# Reading a nanobody interface on a P-II protein, one mutation at a time

The target is nitrogen regulatory protein P-II from Chitinophagaceae.

Target sequence: MKLLMVTCLKESCNAVAQLFGKASIQVFSMTDVIGKKDGHQASLVDNWFSSGEEEYDSAIIFSFTNEGNAEKAMSLIDEYNDSVSNNFPIRAFVLPVERSNF

Starting nanobody, numbered sequentially like the target: QVQLAESGGGLVQPGGSLRLSCSASGGDFSKFIMGWYRQAPGKQRELVASILLIRVEITNYADSVKGRFTISRDNVEKRVYLEMNNLKPEDTAVYYCNARRKDDNYWGQGTQVTVSS

Predicted starting complex, target first:
Amino acid sequence: MKLLMVTCLKESCNAVAQLFGKASIQVFSMTDVIGKKDGHQASLVDNWFSSGEEEYDSAIIFSFTNEGNAEKAMSLIDEYNDSVSNNFPIRAFVLPVERSNF
Amino acid sequence: QVQLAESGGGLVQPGGSLRLSCSASGGDFSKFIMGWYRQAPGKQRELVASILLIRVEITNYADSVKGRFTISRDNVEKRVYLEMNNLKPEDTAVYYCNARRKDDNYWGQGTQVTVSS
């Protein structure tokens, strides 16, 4: 069993859901998160009390699935990212489940 | 270079339907994100629908058109379609075909859609 965990901008959630479906991942969970990016060098002077990070609406989408489905999803996400040129590509991680109670 | 030509616009009554077509020439059509945008007078151009075909089809729609509009593409004939059903006066705009890939961004000349009694 693998954990497939995906991070993306909130506007990309619809695309991730479609990619999961095409990879036979029909059950998954999603949560909204605030993404932060450190590298706001020009703005640090203007935002003295700020951490210097940009905040953006992001999501984490995840599923416990088999290795075959996870690898297919990874491949489709890579192709999607190559076709959609932006600064915030969909990122995916496949993690082994070391132990579970189910 | 990609050249795009729209057709199928016109005058229609509220609740009516239209089908827009966009023909593409040049470039590798299969690698582009194809889309329809619209611009009403005094407003900014907005995305209506987009379609990307890698090994699978990925579509996106503006919330205002979900369930009423359907985008599709034919990679053999190099055409993109927008089926517009249950048209409303708010859908009145010039509709533009768009082809996008990495740094490449191409537009058609536009076709007028007018929804009025």

The structures and outcomes described here are all computed, not measured, and real binding may differ.

## Along CDR2

Trial 1 makes one mutation in CDR2, Ile58Leu. According to the prediction, the variant binds the target no differently from the incumbent, which here is the starting design, so the incumbent stays. Ile58 rests against the target's Ala15, Gln18, Leu19 and Tyr80; Leu58 keeps all but Ala15. Elsewhere in the binder, Ile54 loses Tyr80 and Asn60 loses a hydrogen bond to Asn14. Leucine and isoleucine are equally greasy and similar in size, which may be why so little changes.

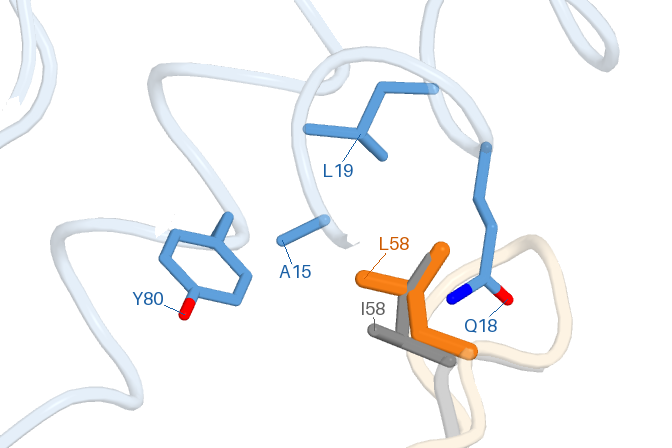
Ile58Leu in close-up, with the old side chain in gray, the new one in orange and the target's Ala15, Gln18, Leu19 and Tyr80 in blue. The close-ups each come from a single predicted structure, whose polar contacts are dashed; the description keeps to bonds found in a majority of the models.

Trial 2 changes the neighboring CDR2 residue: Glu57Asn. Its predicted affinity class is compromised relative to the incumbent, which is kept. Glu57 only grazes the target's Gln18 and Lys22, and the model finds no reliable placement for the asparagine variant. The contacts therefore don't explain the drop.

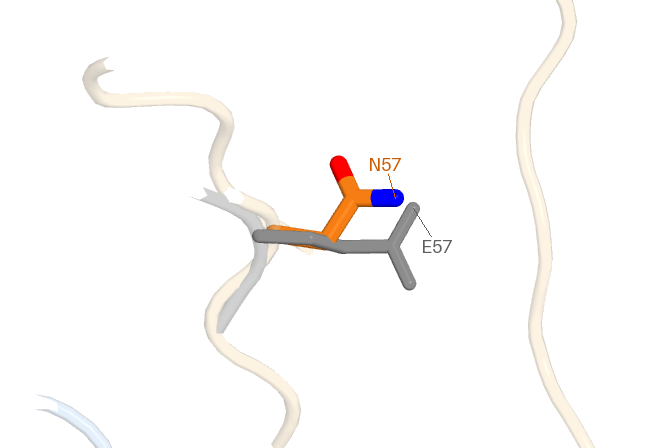
Glu57Asn in close-up, with no target residue close enough to be drawn.

Trial 3 stays in CDR2 with Arg55Ser. The variant's affinity probably rises above the incumbent's, and it becomes the new incumbent. Arg55 has a salt bridge with the target's Glu79, a hydrogen bond to Ser75, and contact with Leu76 and Glu79. Ser55 gives all that up for two hydrogen bonds to Glu79, one from its side chain and one from its backbone. A small polar residue may simply suit this spot better than a long charged one.

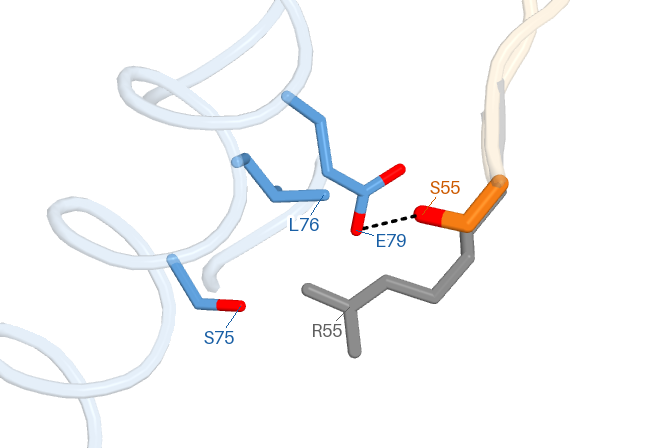
Arg55Ser in close-up, with the target's Ser75, Leu76 and Glu79.

Trial 4 pairs two CDR2 mutations, Glu57Gln and Thr59Phe. According to the prediction, this variant binds about as well as the incumbent, which remains in place. Gln57 grazes Gln18 and Lys22 just as Glu57 does. Phe59 keeps the hydrogen bonds that Thr59 makes to the target's Asn14 and Gln18. Those come from the binder's backbone, which may be why such a different side chain is tolerated. Asn60 does lose its bond to Asn14.

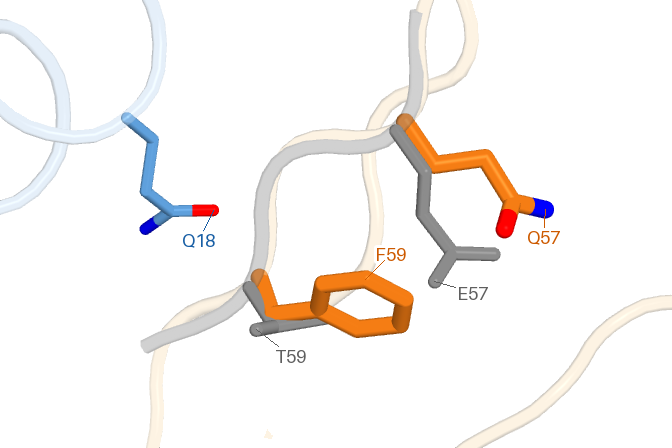
Thr59Phe and Glu57Gln in close-up, with the target's Gln18.

## CDR3 joins in

Trial 5 combines Glu57Asp in CDR2 with Lys102Glu in CDR3. The predicted affinity class is unaltered, and the incumbent carries on. Asp57 has the same glancing contact with the target's Gln18 and Lys22 as Glu57. Lys102 rests on Ser85, in a target loop, while Glu102 only brushes it. Thr59 gains a hydrogen bond to Gln18, which may offset that weakening.

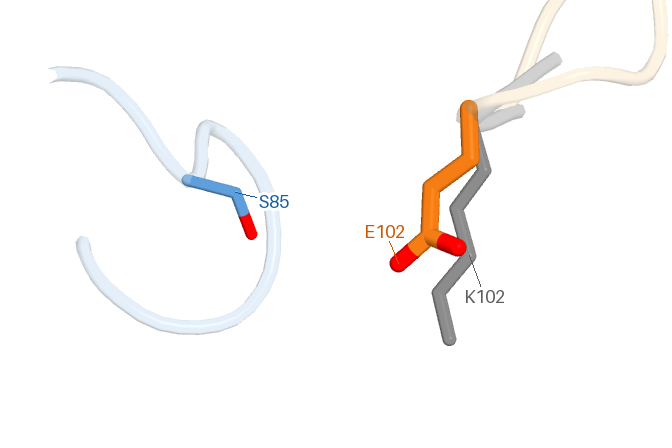
Lys102Glu in close-up, with the old binder laid onto the new pose and the target's Ser85 shown.

Trial 6 returns to CDR2 for Ser55Pro. The variant's affinity probably sinks far below the incumbent's, so the mutation is dropped. Ser55 holds the target's Glu79 with both its side chain and its backbone. With proline, the model can't settle on a dependable arrangement, so the new contacts are unknown. Proline has no polar side chain to offer Glu79, a likely part of the problem.

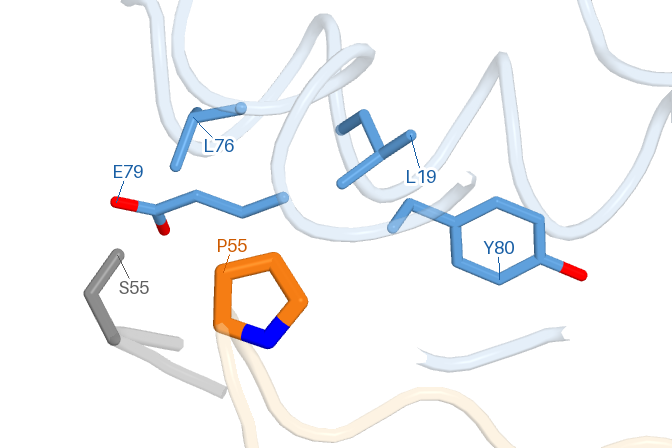
Ser55Pro in close-up, with the target's Leu19, Leu76, Glu79 and Tyr80.

Trial 7 makes three CDR2 mutations at once: Leu52Tyr, Val56Ile and Ile58Leu. According to the prediction, the variant binds far worse than the incumbent, which stays. In the incumbent, Leu52 touches the target's Tyr80 and Ser83, Val56 touches Lys22 and Leu76, and Ile58 touches Ala15, Gln18 and Leu19. The variant has no trustworthy pose to compare. Ile58Leu was level when tried alone on the starting design, so suspicion falls on the other two mutations, but nothing here separates them.

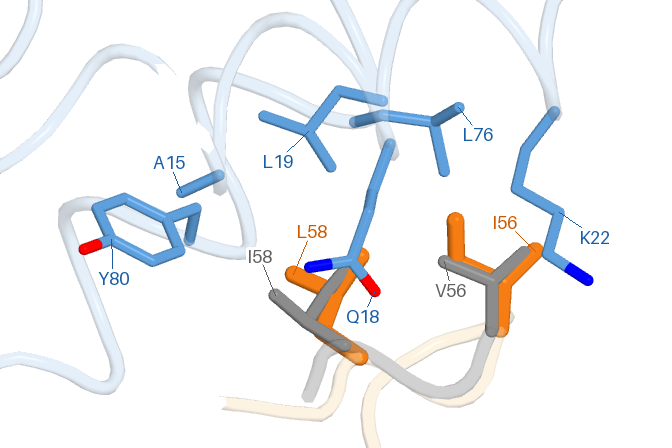
Ile58Leu and Val56Ile in close-up, with the target's Ala15, Gln18, Leu19, Lys22, Leu76 and Tyr80.

Trial 8 changes two neighbors in CDR3, Arg101Tyr and Lys102His. The predicted affinity class is improved, and the double mutant becomes the incumbent. Tyr101 has the same light contact with the target's Ser83 as Arg101. His102 keeps Lys102's contact with Ser85 and adds a side-chain hydrogen bond to the backbone of Asp82. That extra bond may help, though the two mutations weren't tested apart.

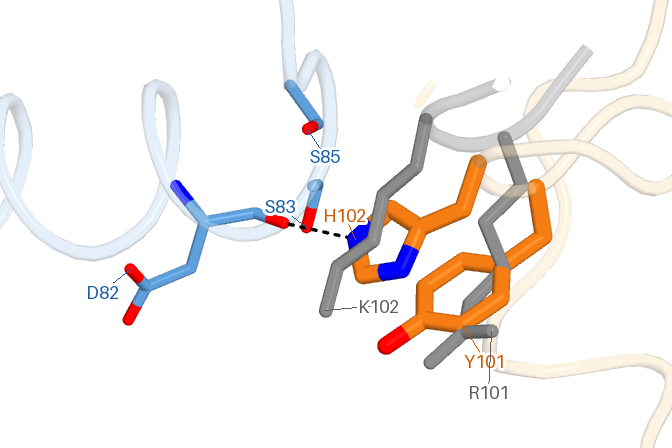
Lys102His and Arg101Tyr in close-up, with the target's Asp82, Ser83 and Ser85.

## CDR1 and its neighbors

Trial 9 moves to CDR1 with Phe32Tyr. The variant's affinity probably stays level with the incumbent's, so the incumbent is unchanged. Neither Phe32 nor Tyr32 holds any lasting contact with the target. Adding a hydroxyl to a ring that isn't engaged would be expected to matter little.

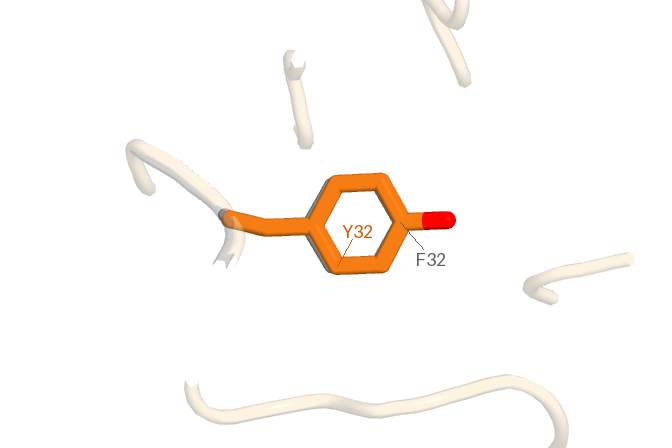
Phe32Tyr in close-up, with no target residue close enough to be drawn.

Trial 10 takes the next CDR1 residue, with Ile33Ala. According to the prediction, the variant binds worse than the incumbent, which is retained. Ile33 rests against the target's Val84, one greasy side chain on another. Ala33 is probably too small to keep that contact, and it disappears. His102 also loses its hydrogen bond to the backbone of Asp82.

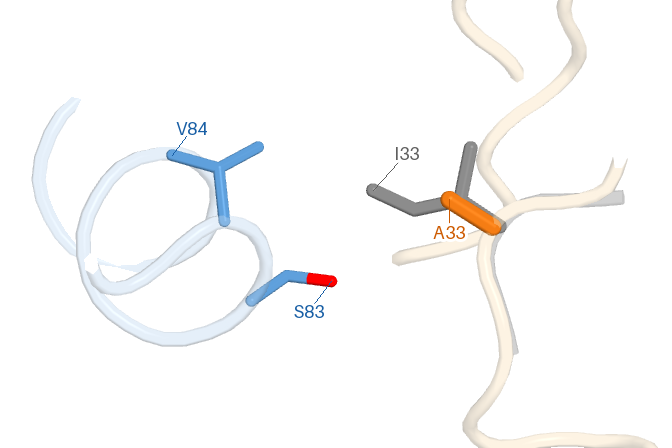
Ile33Ala in close-up, with the target's Ser83 and Val84.

Trial 11 combines Phe32Tyr in CDR1 with Leu52Val and Leu53Asn in CDR2. The predicted affinity class is greatly improved, and this triple mutant is the new incumbent. Leu52 touches the target's Tyr80 and Ser83, while the smaller Val52 keeps only Tyr80. Positions 32 and 53 have no lasting target contact before or after. Phe32Tyr alone was level, so the gain probably comes from Leu52Val, Leu53Asn or the pair. The contacts don't explain it, since there are fewer of them.

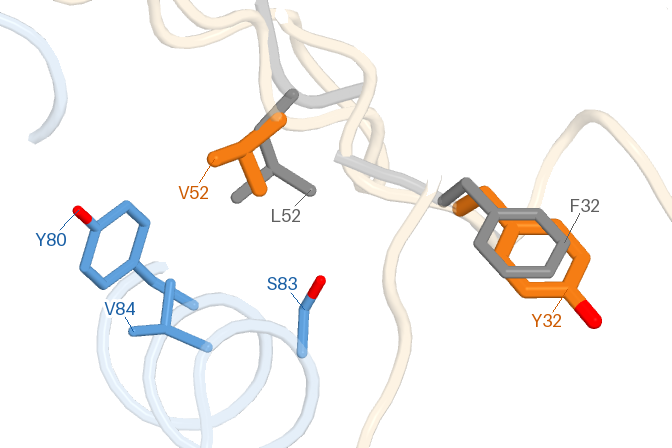
Leu52Val and Phe32Tyr in close-up, with the target's Tyr80, Ser83 and Val84.

## The center of CDR2

Trial 12 changes three CDR2 residues: Ile54Lys, Ser55Asn and Thr59Ser. The variant's affinity probably falls far below the incumbent's, and it is set aside. Ile54 lies against the target's Glu79 and Tyr80; Lys54 holds neither. Asn55 keeps a side-chain hydrogen bond to Glu79 but loses the backbone one, and Ser59 keeps its backbone bond to Gln18 but not to Asn14. Val56 also shifts, leaving Leu76 for Glu79 and Tyr80. Losing the greasy contact at 54 may be costly, but the three mutations can't be separated.

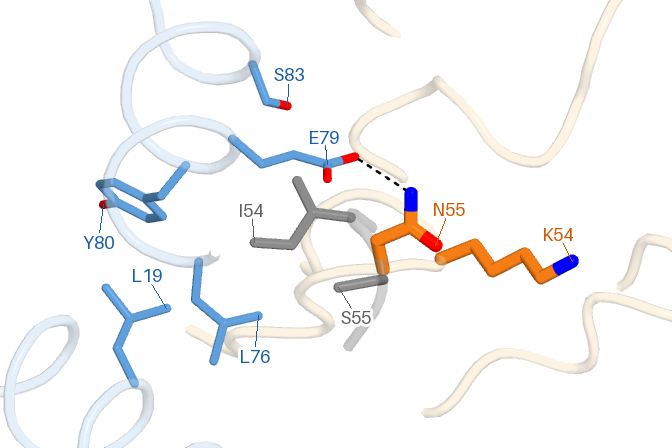
Ser55Asn and Ile54Lys in close-up, with the target's Leu19, Leu76, Glu79, Tyr80 and Ser83.

Trial 13 makes a single mutation, Val56Trp. According to the prediction, it binds far worse than the incumbent, which stays. On paper the contacts look richer: Trp56 keeps Val56's hold on the target's Lys22 and Leu76 and adds Leu19. Val52 gains Val84, and His102 gains a hydrogen bond to Ser85, while Ile58 loses Gln18. The large ring system may be too bulky for a place that valine fills neatly.

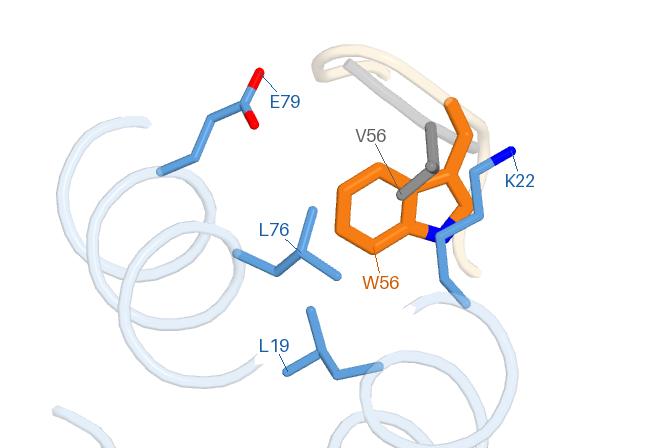
Val56Trp in close-up, with the target's Leu19, Lys22, Leu76 and Glu79.

Trial 14 swaps greasy residues and more in CDR2: Ile54Val, Val56Leu and Thr59Val. The predicted affinity class is severely compromised, and the incumbent holds. Val54, one carbon shorter than isoleucine, loses both Glu79 and Tyr80 on the target. Leu56 keeps Lys22 but not Leu76, and Val59 keeps its backbone hydrogen bond to Gln18 but not to Asn14. Ile58 picks up Lys22. Lost contacts probably contribute, but no single mutation can be blamed.

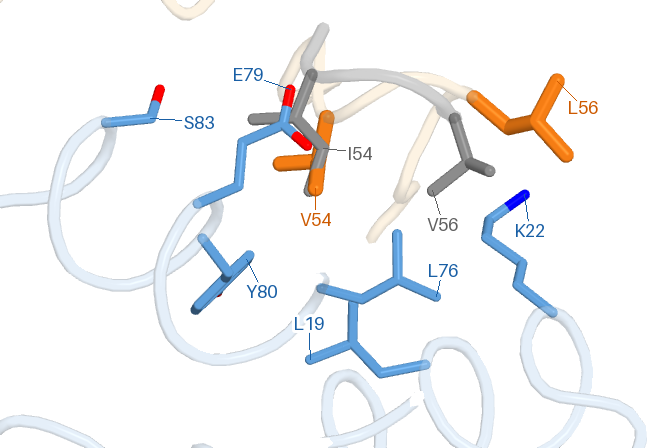
Val56Leu and Ile54Val in close-up, with the target's Leu19, Lys22, Leu76, Glu79, Tyr80 and Ser83.

Trial 15 pairs Ser55Lys with Thr59Ile. The variant's affinity probably sinks below the incumbent's, so neither mutation is carried forward. Lys55 replaces both of Ser55's hydrogen bonds to the target's Glu79 with a salt bridge and side-chain contact. Ile59 keeps the backbone bonds to Asn14 and Gln18, but Val56 loses Leu76. Opposite charges alone don't seem to make up for what serine provides.

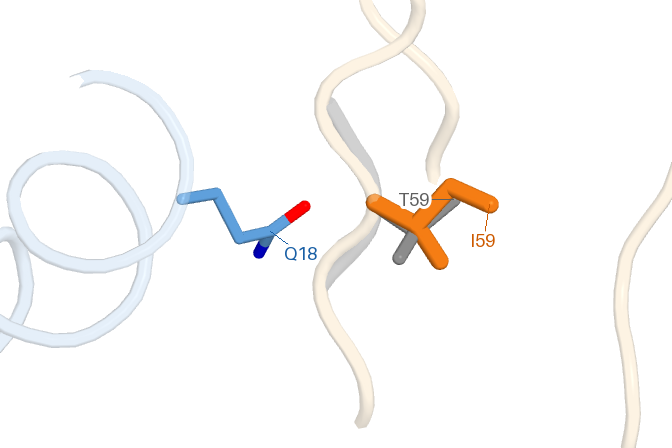
Thr59Ile in close-up, with the target's Gln18.

Trial 16 pairs Ser55Asn with Ile58Leu. According to the prediction, the variant binds far worse than the incumbent, which is kept. Ser55 has its two hydrogen bonds to the target's Glu79, and Ile58 lies against Ala15, Gln18, Leu19 and Tyr80. The variant's pose is too uncertain to show what replaces them. Ile58Leu was harmless alone on the starting design, which casts doubt on Asn55 without proving it at fault.

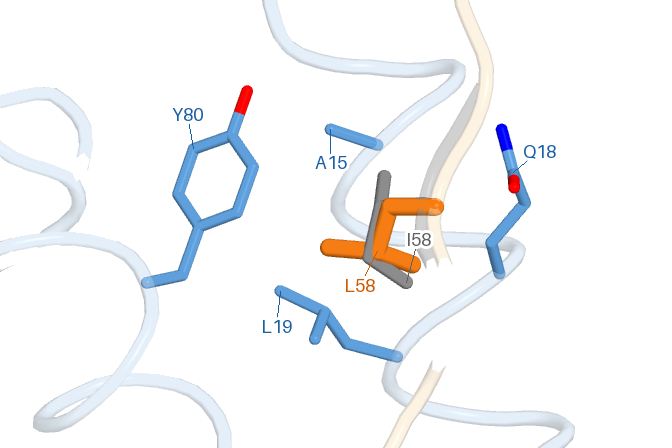
Ile58Leu in close-up, with the variant laid onto the earlier design's pose and the target's Ala15, Gln18, Leu19 and Tyr80 shown.

## Across the loops

Trial 17 joins Ile33Val in CDR1 to Tyr101Asn in CDR3. The predicted affinity class is badly compromised, and the incumbent stays. Val33 touches the target's Ser83 instead of Val84, and Asn101 loses Tyr101's light contact with Ser83. Val52 gains Val84, evidently not enough to compensate. The shorter side chain at 33 may reach Val84 less well, but the share of each mutation is unknown.

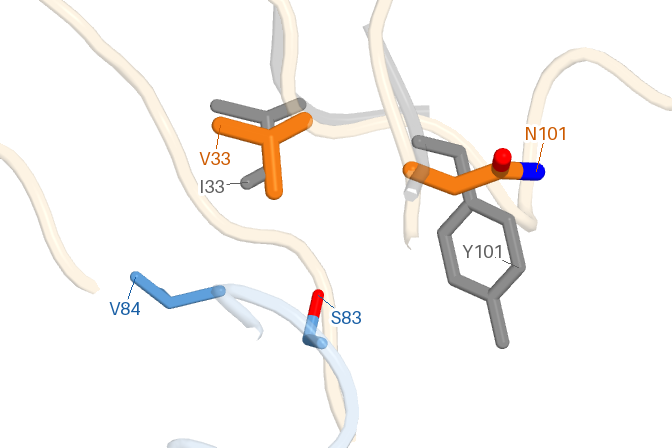
Ile33Val and Tyr101Asn in close-up, with the target's Ser83 and Val84.

Trial 18 pairs two CDR2 mutations, Val52Ala and Ile54Leu. The variant's affinity probably drops far below the incumbent's, and the incumbent survives. Val52 touches the target's Tyr80, and Ile54 touches Tyr80 and Glu79. No dependable pose emerges for the variant, so the fate of these contacts is unclear. Alanine offers less greasy surface to Tyr80, which may be part of the cause.

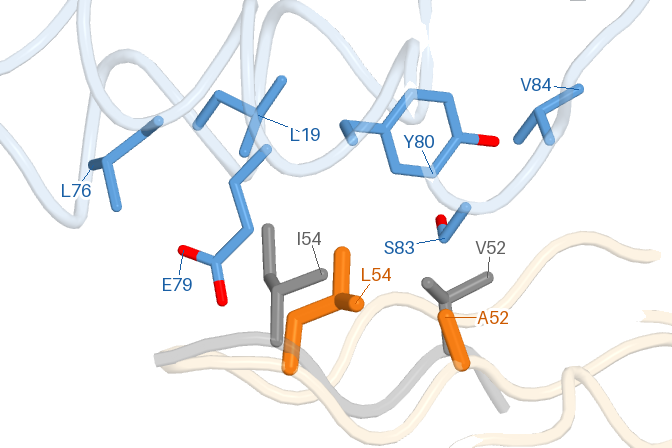
Ile54Leu and Val52Ala in close-up, with the target's Leu19, Leu76, Glu79, Tyr80, Ser83 and Val84.

The overall best is therefore the triple mutant from trial 11, which also carries Arg55Ser, Arg101Tyr and Lys102His. It is predicted to bind far better than the starting design.

Final design: QVQLAESGGGLVQPGGSLRLSCSASGGDFSKYIMGWYRQAPGKQRELVASIVNISVEITNYADSVKGRFTISRDNVEKRVYLEMNNLKPEDTAVYYCNARYHDDNYWGQGTQVTVSS

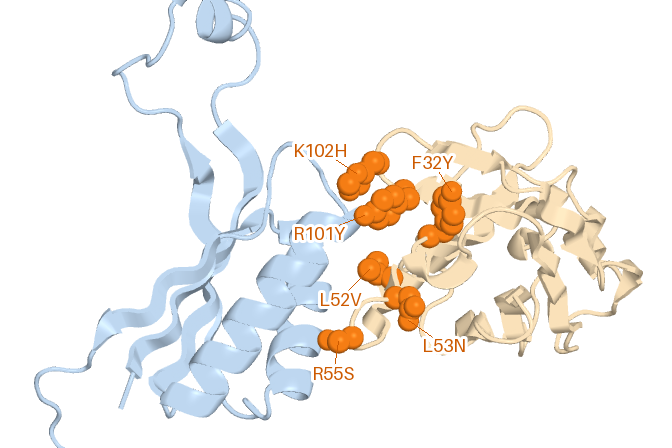
The whole final complex, with the target in pale blue, the binder in pale orange and the side chains that differ from the start as orange spheres.

## What this target wants from a binder

The predictions favor a CDR2 that lays compact, greasy side chains across the target's helical residues, with polar contacts at a few chosen points.

Position 56 favors valine against Lys22 and Leu76. Tryptophan fails there on its own, and the variants with isoleucine or leucine fail too, though in company. Position 54 favors isoleucine against Glu79 and Tyr80; every variant with lysine, valine or leucine there does far worse, always alongside other mutations. Position 58 wants a greasy residue, and leucine can stand in for isoleucine, at least in the starting design. At 52, valine belongs to the best design, while the variants with tyrosine or alanine do poorly.

Position 55 favors serine, small and polar, facing Glu79. Avoid proline, and be wary of asparagine and of long, charged side chains, even those that form a salt bridge. At 59 the backbone does the bonding to Asn14 and Gln18, so the side chain seems freer, though only phenylalanine was tried without a loss.

In CDR1, position 33 favors isoleucine against Val84; alanine is too little. In CDR3, histidine at 102, tested only with Tyr101, can reach both Asp82 and Ser85.

Two cautions remain. More contacts don't guarantee a better prediction, as Val56Trp shows. And positions with little or no contact can't be ignored: Glu57Asn hurts, and Leu53Asn is part of the largest gain.